# A minibinder against the chemoreceptor glutamine deamidase CheD

Target, bacterial CheD: MEVSLKLLQTWVGKEKIKIEKVATGMAIIIWDPFARRCAATHFFSSDESRVEEKIRELLNALGVKDHDFEKLRVKLAGGADVAGLQIGKKFSAAVVNAIRKLKLPVGGYDIGGNVTRTVSFDPVTGRCVISYLIGGQREI

Starting binder: MTLDEAVAEKELEDAVNYMRARVRQLKRRGLKYDPEDGITLEEAEELLRELERALREVRRARRRRQ

Computed backbone of the complex, before any changes:
């Protein structure tokens, strides 16, 4: 079964997920390949501390401790810029900085540009597919 | 305005509407903390202000480009 996440929703589970219409915001997926589970959200903030708190919420939902972070893989998508403004860049920078501070391994990313994305992720396989509104797709 | 730009503006509008509703619910119930989102009322209001500012900037930039 597939679960569609609503924006600002936090989800944890083993089901395949879809995050639609990711433009300036950020899709953040933290994958535990051994448990075949993920925690995910579609989030918005340029405040690195607020983003770190949200990411720790995802980690807590997965039930992982700091010493197990290295076994995780993060998938990131979004942060598009709009109309010459760098709002998406601010959102993605906050996420990247928080991930780097927490020393979480990034398993794939598709950030920036002026594009709208749909993110599909399967926690069983780790397959993450980005589909673009204008057409085309890629795996990250 | 491109389709991608329209979706980006709508994305921010939806985020603002969501946070506005959450803040309104917390205030109506007299609660200082939202256990569903794991956020205090103060933090929710700060996030709402950030999102509202971003939306205003996008709308202003769109009007200048028309």
């Amino acid at each position: 079964m597939e679960v569609s996440l609503k924006l600002l929703q936090t989800w944890v589970g083993k089901e395949k997920i879809k995050i639609e219409k990711v433009a300036t915001g950020m899709a953040i997926i933290i994958w535990d390949p051994f448990a075949r589970r993920c925690a995910a959200t579609h989030f918005f903030s340029s405040d690195e501390s607020r983003v770190e708190e949200k990411i720790r919420e995802l980690l807590n939902a997965l039930g992982v401790k700091d010493h197990d972070f290295e076994k995780l893989r993060v998938k990131l998508a979004g942060g598009a810029d709009v109309a010459g403004l760098q709002i998406g860049k601010k959102f993605s920078a906050a996420v990247v900085n928080a991930i780097r501070k927490l020393k979480l391994p990034v398993g794939g990313y598709d950030i920036g540009g002026n594009v709208t994305r749909t993110v599909s992720f399967d926690p069983v396989t780790g397959r993450c597919v980005i589909s673009y509104l204008i057409g085309g797709q890629r795996e990250i | 305005m491109t389709l991608d730009e329209a979706v980006a503006e709508k994305e921010l509008e939806d985020a603002v509407n969501y946070m506005r509703a959450r803040v309104r619910q917390l205030k109506r119930r007299g609660l200082k903390y939202d256990p569903e989102d794991g956020i205090t009322l103060e933090e929710a209001e700060e996030l709402l202000r950030e999102l509202e500012r971003a939306l205003r900037e996008v709308r202003r930039a769109r009007r200048r480009r028309q």

All structures and all reported effects on binding came from computation, and none was measured.

## Along the binder's two helices

Step 1 was N17D, and the variant's predicted affinity came out even with that of the starting design. Neither asparagine nor aspartate at this helix 1 position kept up any contact with the target, so the added charge presumably had little to act on. The starting design remained the parent.

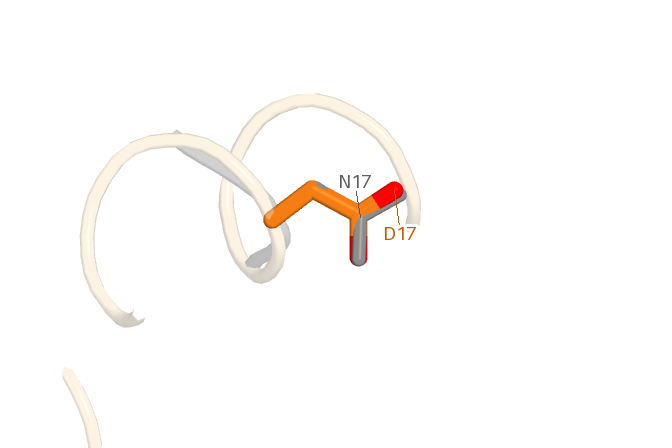
Close-up of N17D, with the old side chain gray and the new one orange; target residues, blue in these close-ups, are too distant to be drawn here. Dashes in these pictures mark polar contacts in a single prediction; only those that persist from model to model count as bonds in the text.

In silico, step 2, A15V, lowered affinity for the target. The helix 1 alanine had rested against the target's F44, and valine kept that contact while also reaching target L8. The extra contact brought no benefit, perhaps because the space favored a small side chain, or because β-branched valine suits a helix less well than alanine. It was discarded.

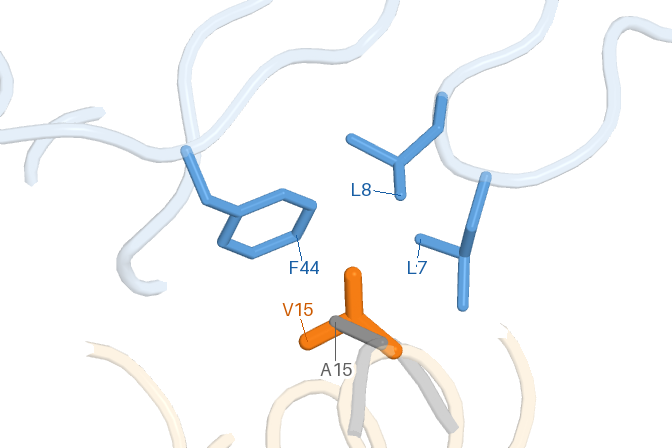
Close-up of A15V with target residues L7, L8 and F44.

Step 3, L47W, probably left the binder holding the target less tightly. In helix 2, leucine had lain against the target's F43 and R50. Tryptophan kept both, reached target L8 and hydrogen-bonded to the backbone of target F44. However, binder D14 and M19 lost hold of target L7 and L8, respectively, and binder E46 lost its salt bridge to target R50. The large ring may have displaced its neighbors, and leucine was kept.

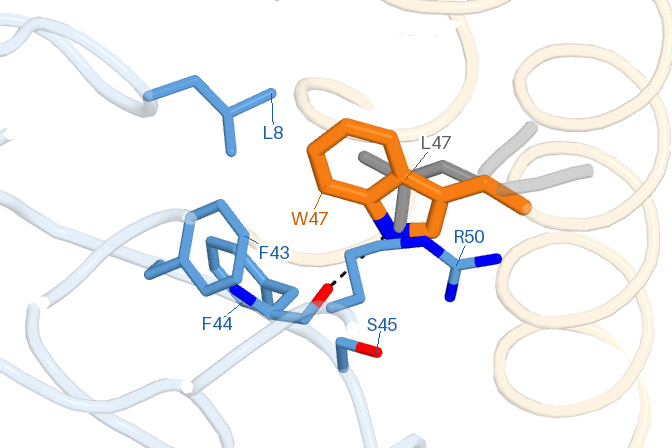
Close-up of L47W with target residues L8, F43, F44, S45 and R50.

## Around the target's L7 and L8

Step 4 combined D37M and E46D, giving a predicted stronger binder. In the binder's loop, D37 had only grazed the target's K54 and E57, and methionine did the same while also brushing target L8. In helix 2, shortening E46 to aspartate reduced its salt bridge with target R50 to a faint contact, and binder D14 slipped off target L7. These contacts did not explain the gain, and neither mutation was tested alone. The pair became part of the parent.

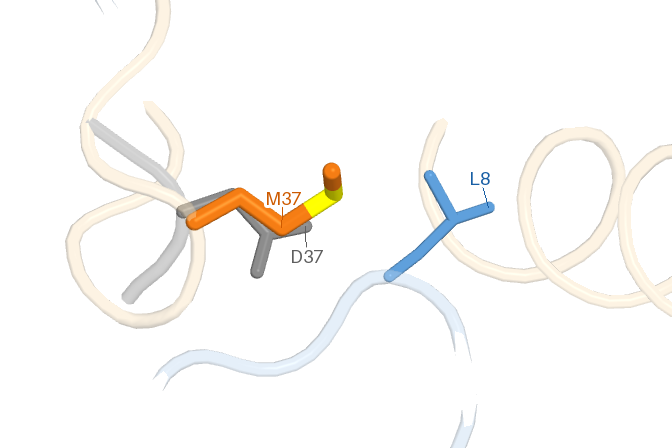
Close-up of D37M with target residue L8.

Step 5 brought Y18I and M19K to helix 1, a probable impairment of binding. Both original residues had leaned on the target's L8. Isoleucine kept that contact and added target L7, as did binder A15, but lysine hardly reached L8. Putting a charge in place of methionine beside a leucine was a plausible cost, although the lost aromatic ring could also have mattered. Neither was kept.

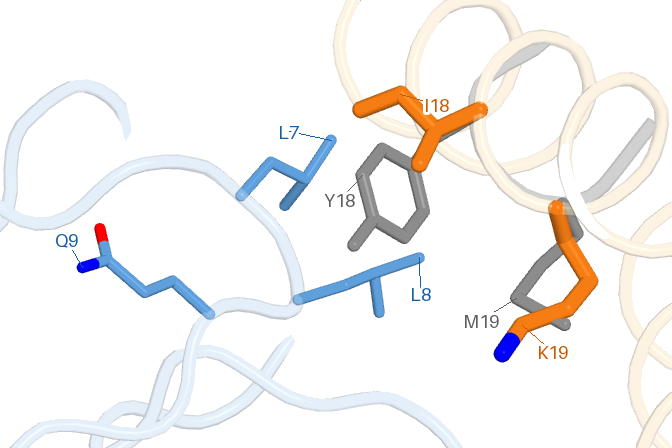
Close-up of Y18I and M19K with target residues L7, L8 and Q9.

## Helix 1 beside the target's A23–G25 loop and F44

Step 6 was E11S, whose computed affinity fell far behind the parent's. The binder's E11 had hydrogen-bonded to the backbone of target A23, T24 and G25 and to the side chains of T24 and H42, while nestling against A23, H42 and F44. With serine, the binder could not be placed reliably on the target. A run of backbone amides is a good site for a carboxylate, and serine presumably had neither the reach nor the charge to use it. Glutamate stayed.

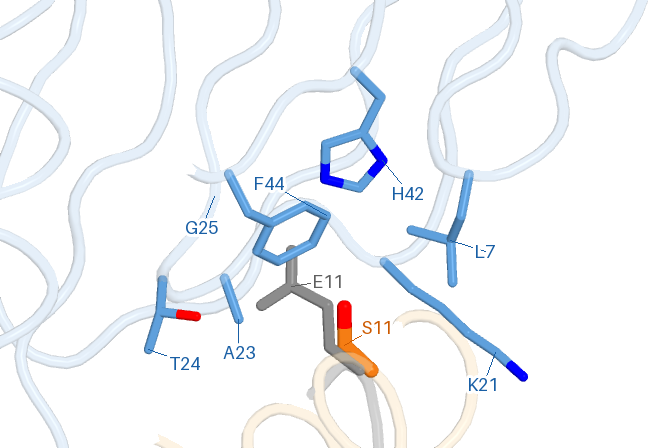
Close-up of E11S with target residues including A23, T24, G25, H42 and F44.

In step 7, E11I with D46K was modelled to lower affinity sharply. Isoleucine settled against the target's L7, K21 and F44 but made none of glutamate's hydrogen bonds. Lysine at binder position 46, like aspartate, only skimmed target R50. Binder E5 gained contacts with target V82 and A83, while binder V7 and L12 lost target K21 and F44, respectively. Given step 6, the missing glutamate was the likelier cause, though a positive charge near arginine may have added to it. Both were dropped.

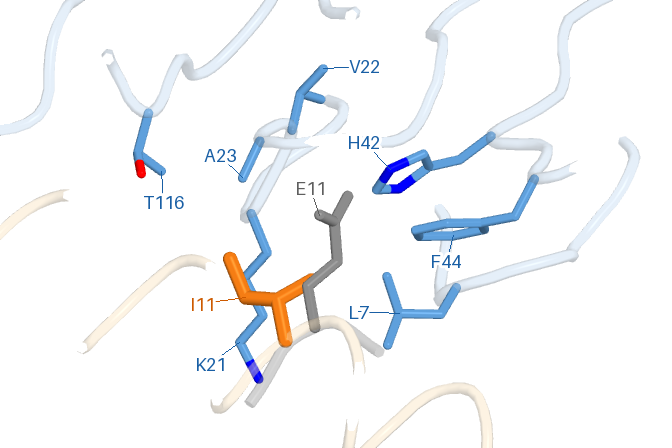
Close-up of E11I with target residues including L7, K21, A23, H42 and F44.

Step 8, A15L with E57D, probably left the binder gripping far less tightly, and it was rejected. Binder A15 had sat against the target's F44, and binder E57, in helix 2, had lightly touched target L85 and I87. The variant gave no trustworthy bound structure. Crowding at position 15 would fit the valine result, but the aspartate's share could not be separated.

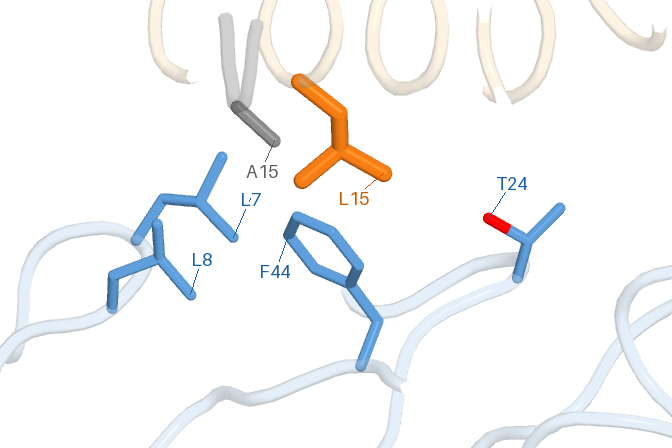
Close-up of A15L with target residues L7, L8, T24 and F44.

## Helix 2 and the target's A83–F91 stretch

Step 9, A54F, made for a stronger binder in the prediction. Alanine had reached only the target's I87, whereas phenylalanine spread across target S46, I87, K90 and F91. The ring probably filled open space lined by nonpolar side chains and the hydrocarbon stem of the lysine. Binder D14 also regained target L7. The gain came although binder E11 lost its hydrogen bond to the target's T24 side chain, and binder L12 and R65 loosened from target F44 and A83, respectively. F54 was carried forward.

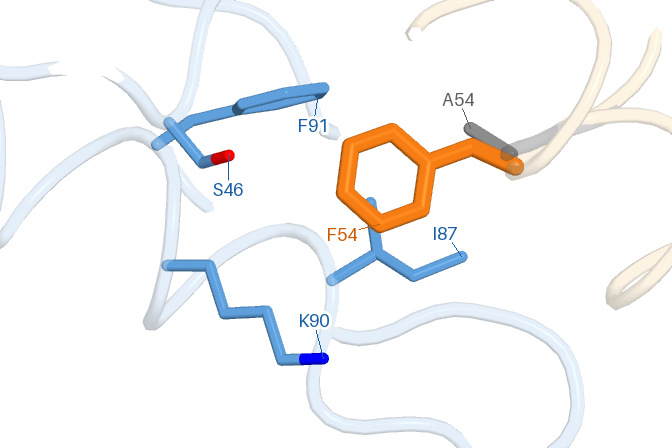
Close-up of A54F with target residues S46, I87, K90 and F91.

Step 10 paired G38N with R65M, a probable improvement in binding. In the binder's loop, asparagine met the target's E57, where glycine had made no lasting contact. At the end of helix 2, arginine had only skirted target A83 and G84, while methionine lay against A83, a reasonable nonpolar match. In helix 1, E5 gained a hydrogen bond to the target's A83 backbone, V7 reached target L133, and Y18 replaced D14 against target L7. Both mutations entered the parent, with their separate contributions unknown.

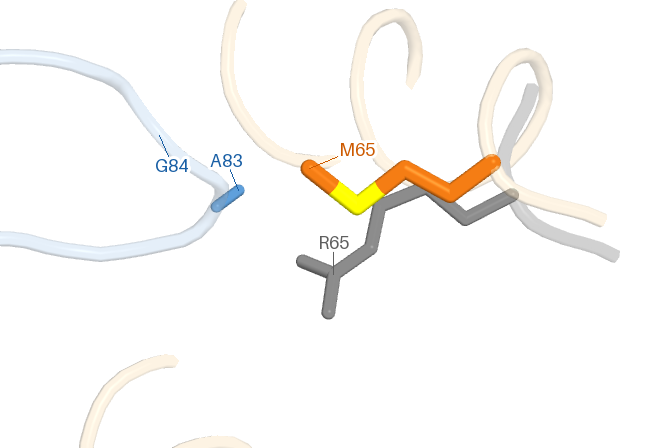
Close-up of R65M with target residues A83 and G84.

Step 11 joined D14M and A61I, and the predicted affinity came out behind the parent's. Methionine in helix 1 firmed up a marginal contact with the target's L7, and isoleucine in helix 2 touched target L85 as alanine had. Binder E11 regained its bond to the target's T24 side chain, and binder E43 made a backbone hydrogen bond with target R50. However, binder E5 lost its bond to target A83, and binder V7 left target K21 and L133. The added bulk may have shifted helix 1. The pair was set aside.

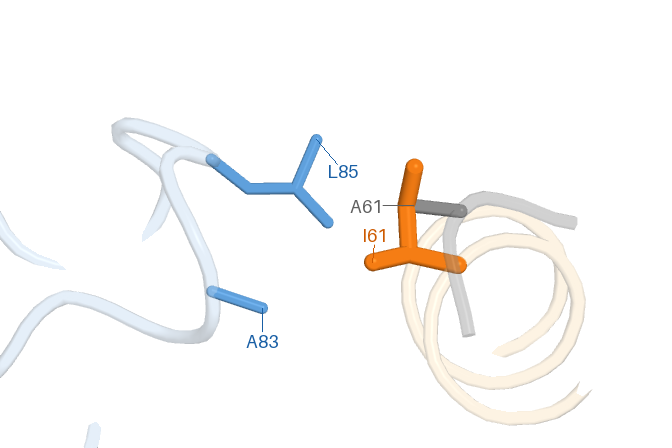
Close-up of A61I with target residues A83 and L85.

## The flanks of the interface

In silico, step 12, E5K, reduced affinity. Lysine still lay against the target's V82 but lacked glutamate's hydrogen bond to the A83 backbone, as expected if that bond needed an acceptor. Nearby, binder D4 lost its bond to the target's T116 backbone, and binder V7 lost target K21 and L133. New contacts from binder E11, L12 and V58 to target T24, F91 and L85, respectively, apparently did not compensate. The parent kept E5.

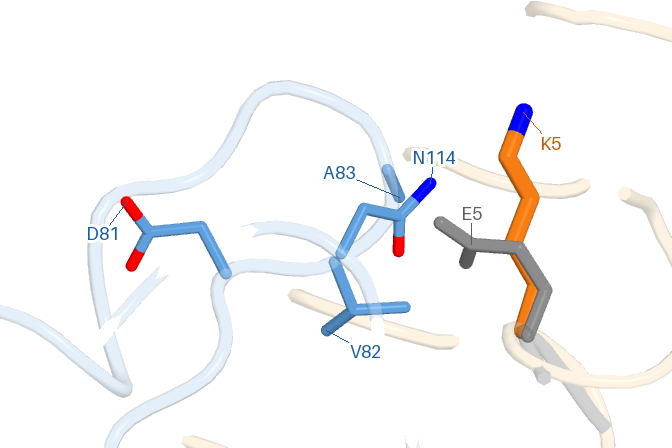
Close-up of E5K with target residues D81, V82, A83 and N114.

Step 13, L47E with V58Y, probably loosened the binder's hold. Glutamate traded leucine's contacts with the target's F43 and R50 for a salt bridge to that arginine. Also in helix 2, tyrosine kept valine's contact with target V82, added A83, L85 and I87, and hydrogen-bonded to T24. Helix 1 both gained and lost contacts, with binder A8 leaving target V82. Either the loss of nonpolar cover on target F43 or crowding by tyrosine could have been responsible, and neither mutation was retained.

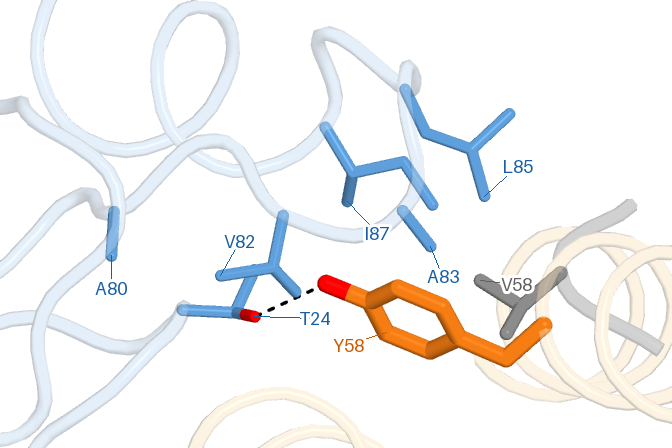
Close-up of V58Y with target residues including T24, V82, A83, L85 and I87.

Step 14, D14R with N38S, produced a predicted weaker binder. Arginine reached the target's L7 better than aspartate had, but brought its positive charge near target K21. Serine retained only a trace of asparagine's contact with target E57. Binder D4 and V7 lost the same contacts as in step 12, while binder E5 and E11 added contacts with target A83 and T24, respectively. Repulsion and the shorter loop side chain were both plausible costs. The parent was unchanged.

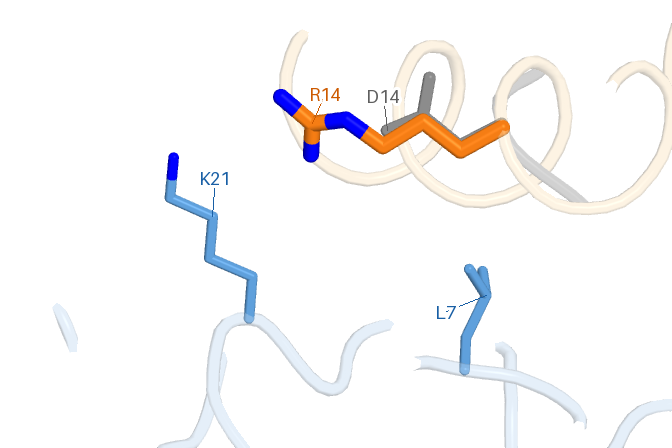
Close-up of D14R with target residues L7 and K21.

Step 15 was E57R on the binder, a probable wash for binding. Glutamate had just brushed the target's L85, and arginine brushed L85 and K90. Binder V7 lost target L133 here too, which suggested that this contact alone mattered little. The charge reversal was not adopted.

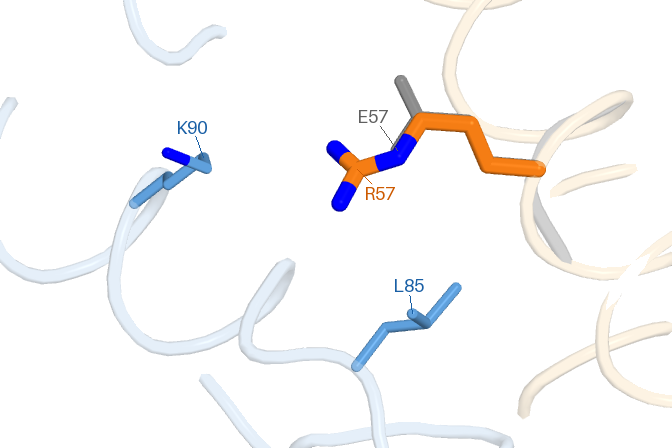
Close-up of the binder's E57R with target residues L85 and K90.

Step 16, E57Q, also came out level with the parent in computed affinity. Glutamine made only glancing contact with the target's L85 and I87. Negative, positive and neutral side chains of ample length thus performed alike, consistent with a position at the rim of the interface. E57 stayed in the binder.

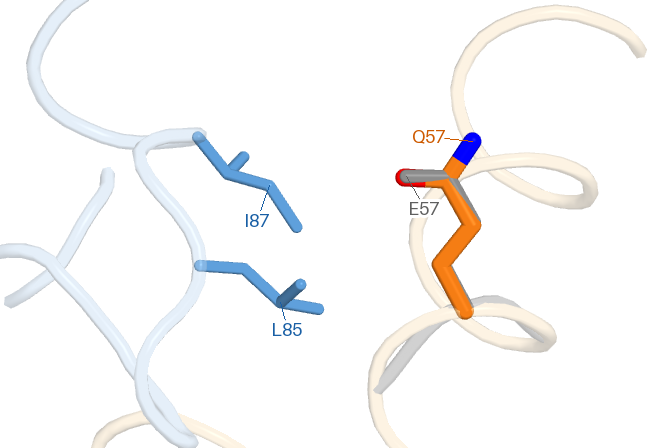
Close-up of the binder's E57Q with target residues L85 and I87.

## Binder positions facing the target's H42–S46 segment

In step 17, Y18F with L47R was predicted to lower affinity. Phenylalanine held the target's L8 but lost tyrosine's contact with L7. Arginine lay against target F43 and R50 as leucine had, now setting one positive charge beside another. In the binder's loop, M37 lost a backbone hydrogen bond with target K54 and N38 left target E57, while binder V7 again lost target L133. The result fitted a preference for leucine at 47 without isolating it, and both mutations were discarded.

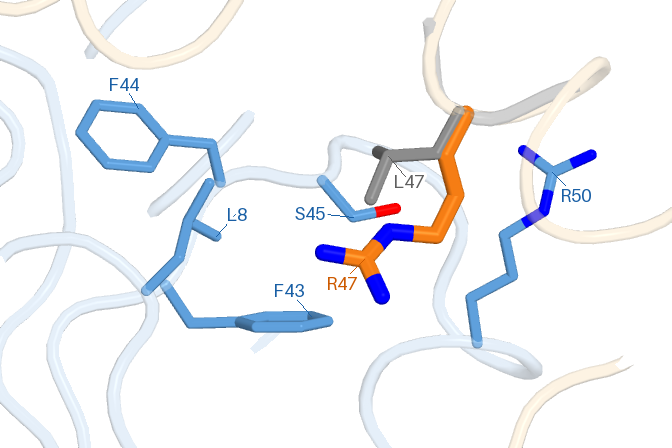
Close-up of L47R with target residues L8, F43, F44, S45 and R50.

Step 18, E11D with L51I, probably left the binder far less tightly bound, and no dependable complex emerged. In the parent, E11 had bonded to the target's A23–G25 backbone and H42, and L51 in helix 2 had rested on target F44 and F91. Aspartate kept the charge but was a methylene shorter, so it may have fallen short of the loop. Isoleucine's different branching could also have contributed. Neither was taken up.

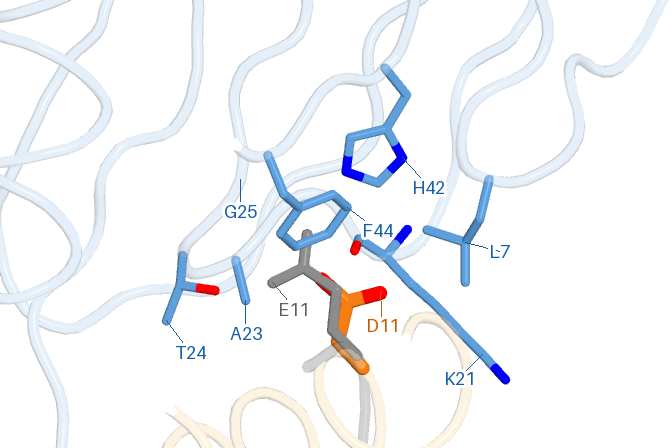
Close-up of E11D with target residues including A23, T24, G25, H42 and F44.

Step 19, E11A with E50R, gave a much weaker binder by prediction, again with an uncertain placement. Alanine could not supply the side-chain hydrogen bonds of binder E11. In helix 2, binder E50 had hydrogen-bonded to the target's S45 and S46 and formed a salt bridge with target R50, which an arginine would be expected to repel. Since losing E11 alone had been so costly, this step could not establish the value of E50. The parent stood.

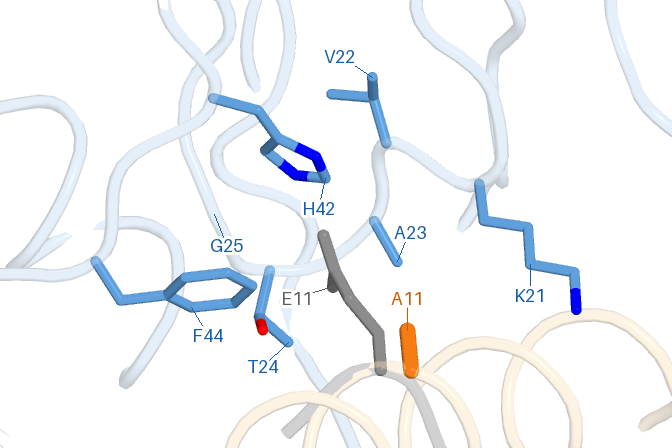
Close-up of E11A with target residues including A23, T24, G25, H42 and F44.

## The interface as a whole

The best design was the one from step 10, carrying D37M, G38N, E46D, A54F and R65M. It was predicted to bind far better than the starting design, with a confidently modelled interface.

Final binder: MTLDEAVAEKELEDAVNYMRARVRQLKRRGLKYDPEMNITLEEAEDLLRELERFLREVRRARRRMQ

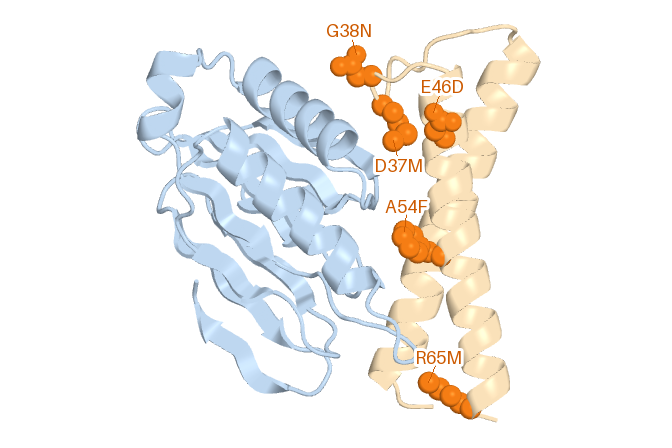
The final complex, with the target pale blue, the binder pale orange and the side chains that differ from the start shown as orange spheres.

Above all, the predictions favored glutamate at binder position 11, hydrogen-bonded to the target's A23–G25 backbone and H42. Every variant lacking it fared far worse, though only serine was tested alone. Binder E5, bonded to the target's A83 backbone, was preferred to lysine. Binder D4 at target T116 and binder E50 at target S45, S46 and R50 supplied further polar contacts, but their individual worth remained untested.

Among the nonpolar contacts, the predictions favored matching size to the space available: an aromatic ring at binder position 54 against target I87, K90 and F91, alanine at 15 against target F44, and leucine at 47 against target F43. Binder Y18 and M19 covered target L7 and L8, and binder L51 covered target F44 and F91. The M37/D46 and N38/M65 combinations were supported only as pairs, while binder positions 17 and 57 tolerated the single changes tried.

The predictions argued against shortening or removing the glutamate at binder position 11, or adding bulk at 15 or 47. Less certainly, they disfavored charges at binder positions 19 and 47, and positive side chains near the target's K21 or R50. Additional contacts often failed to improve predicted binding when established ones were lost elsewhere.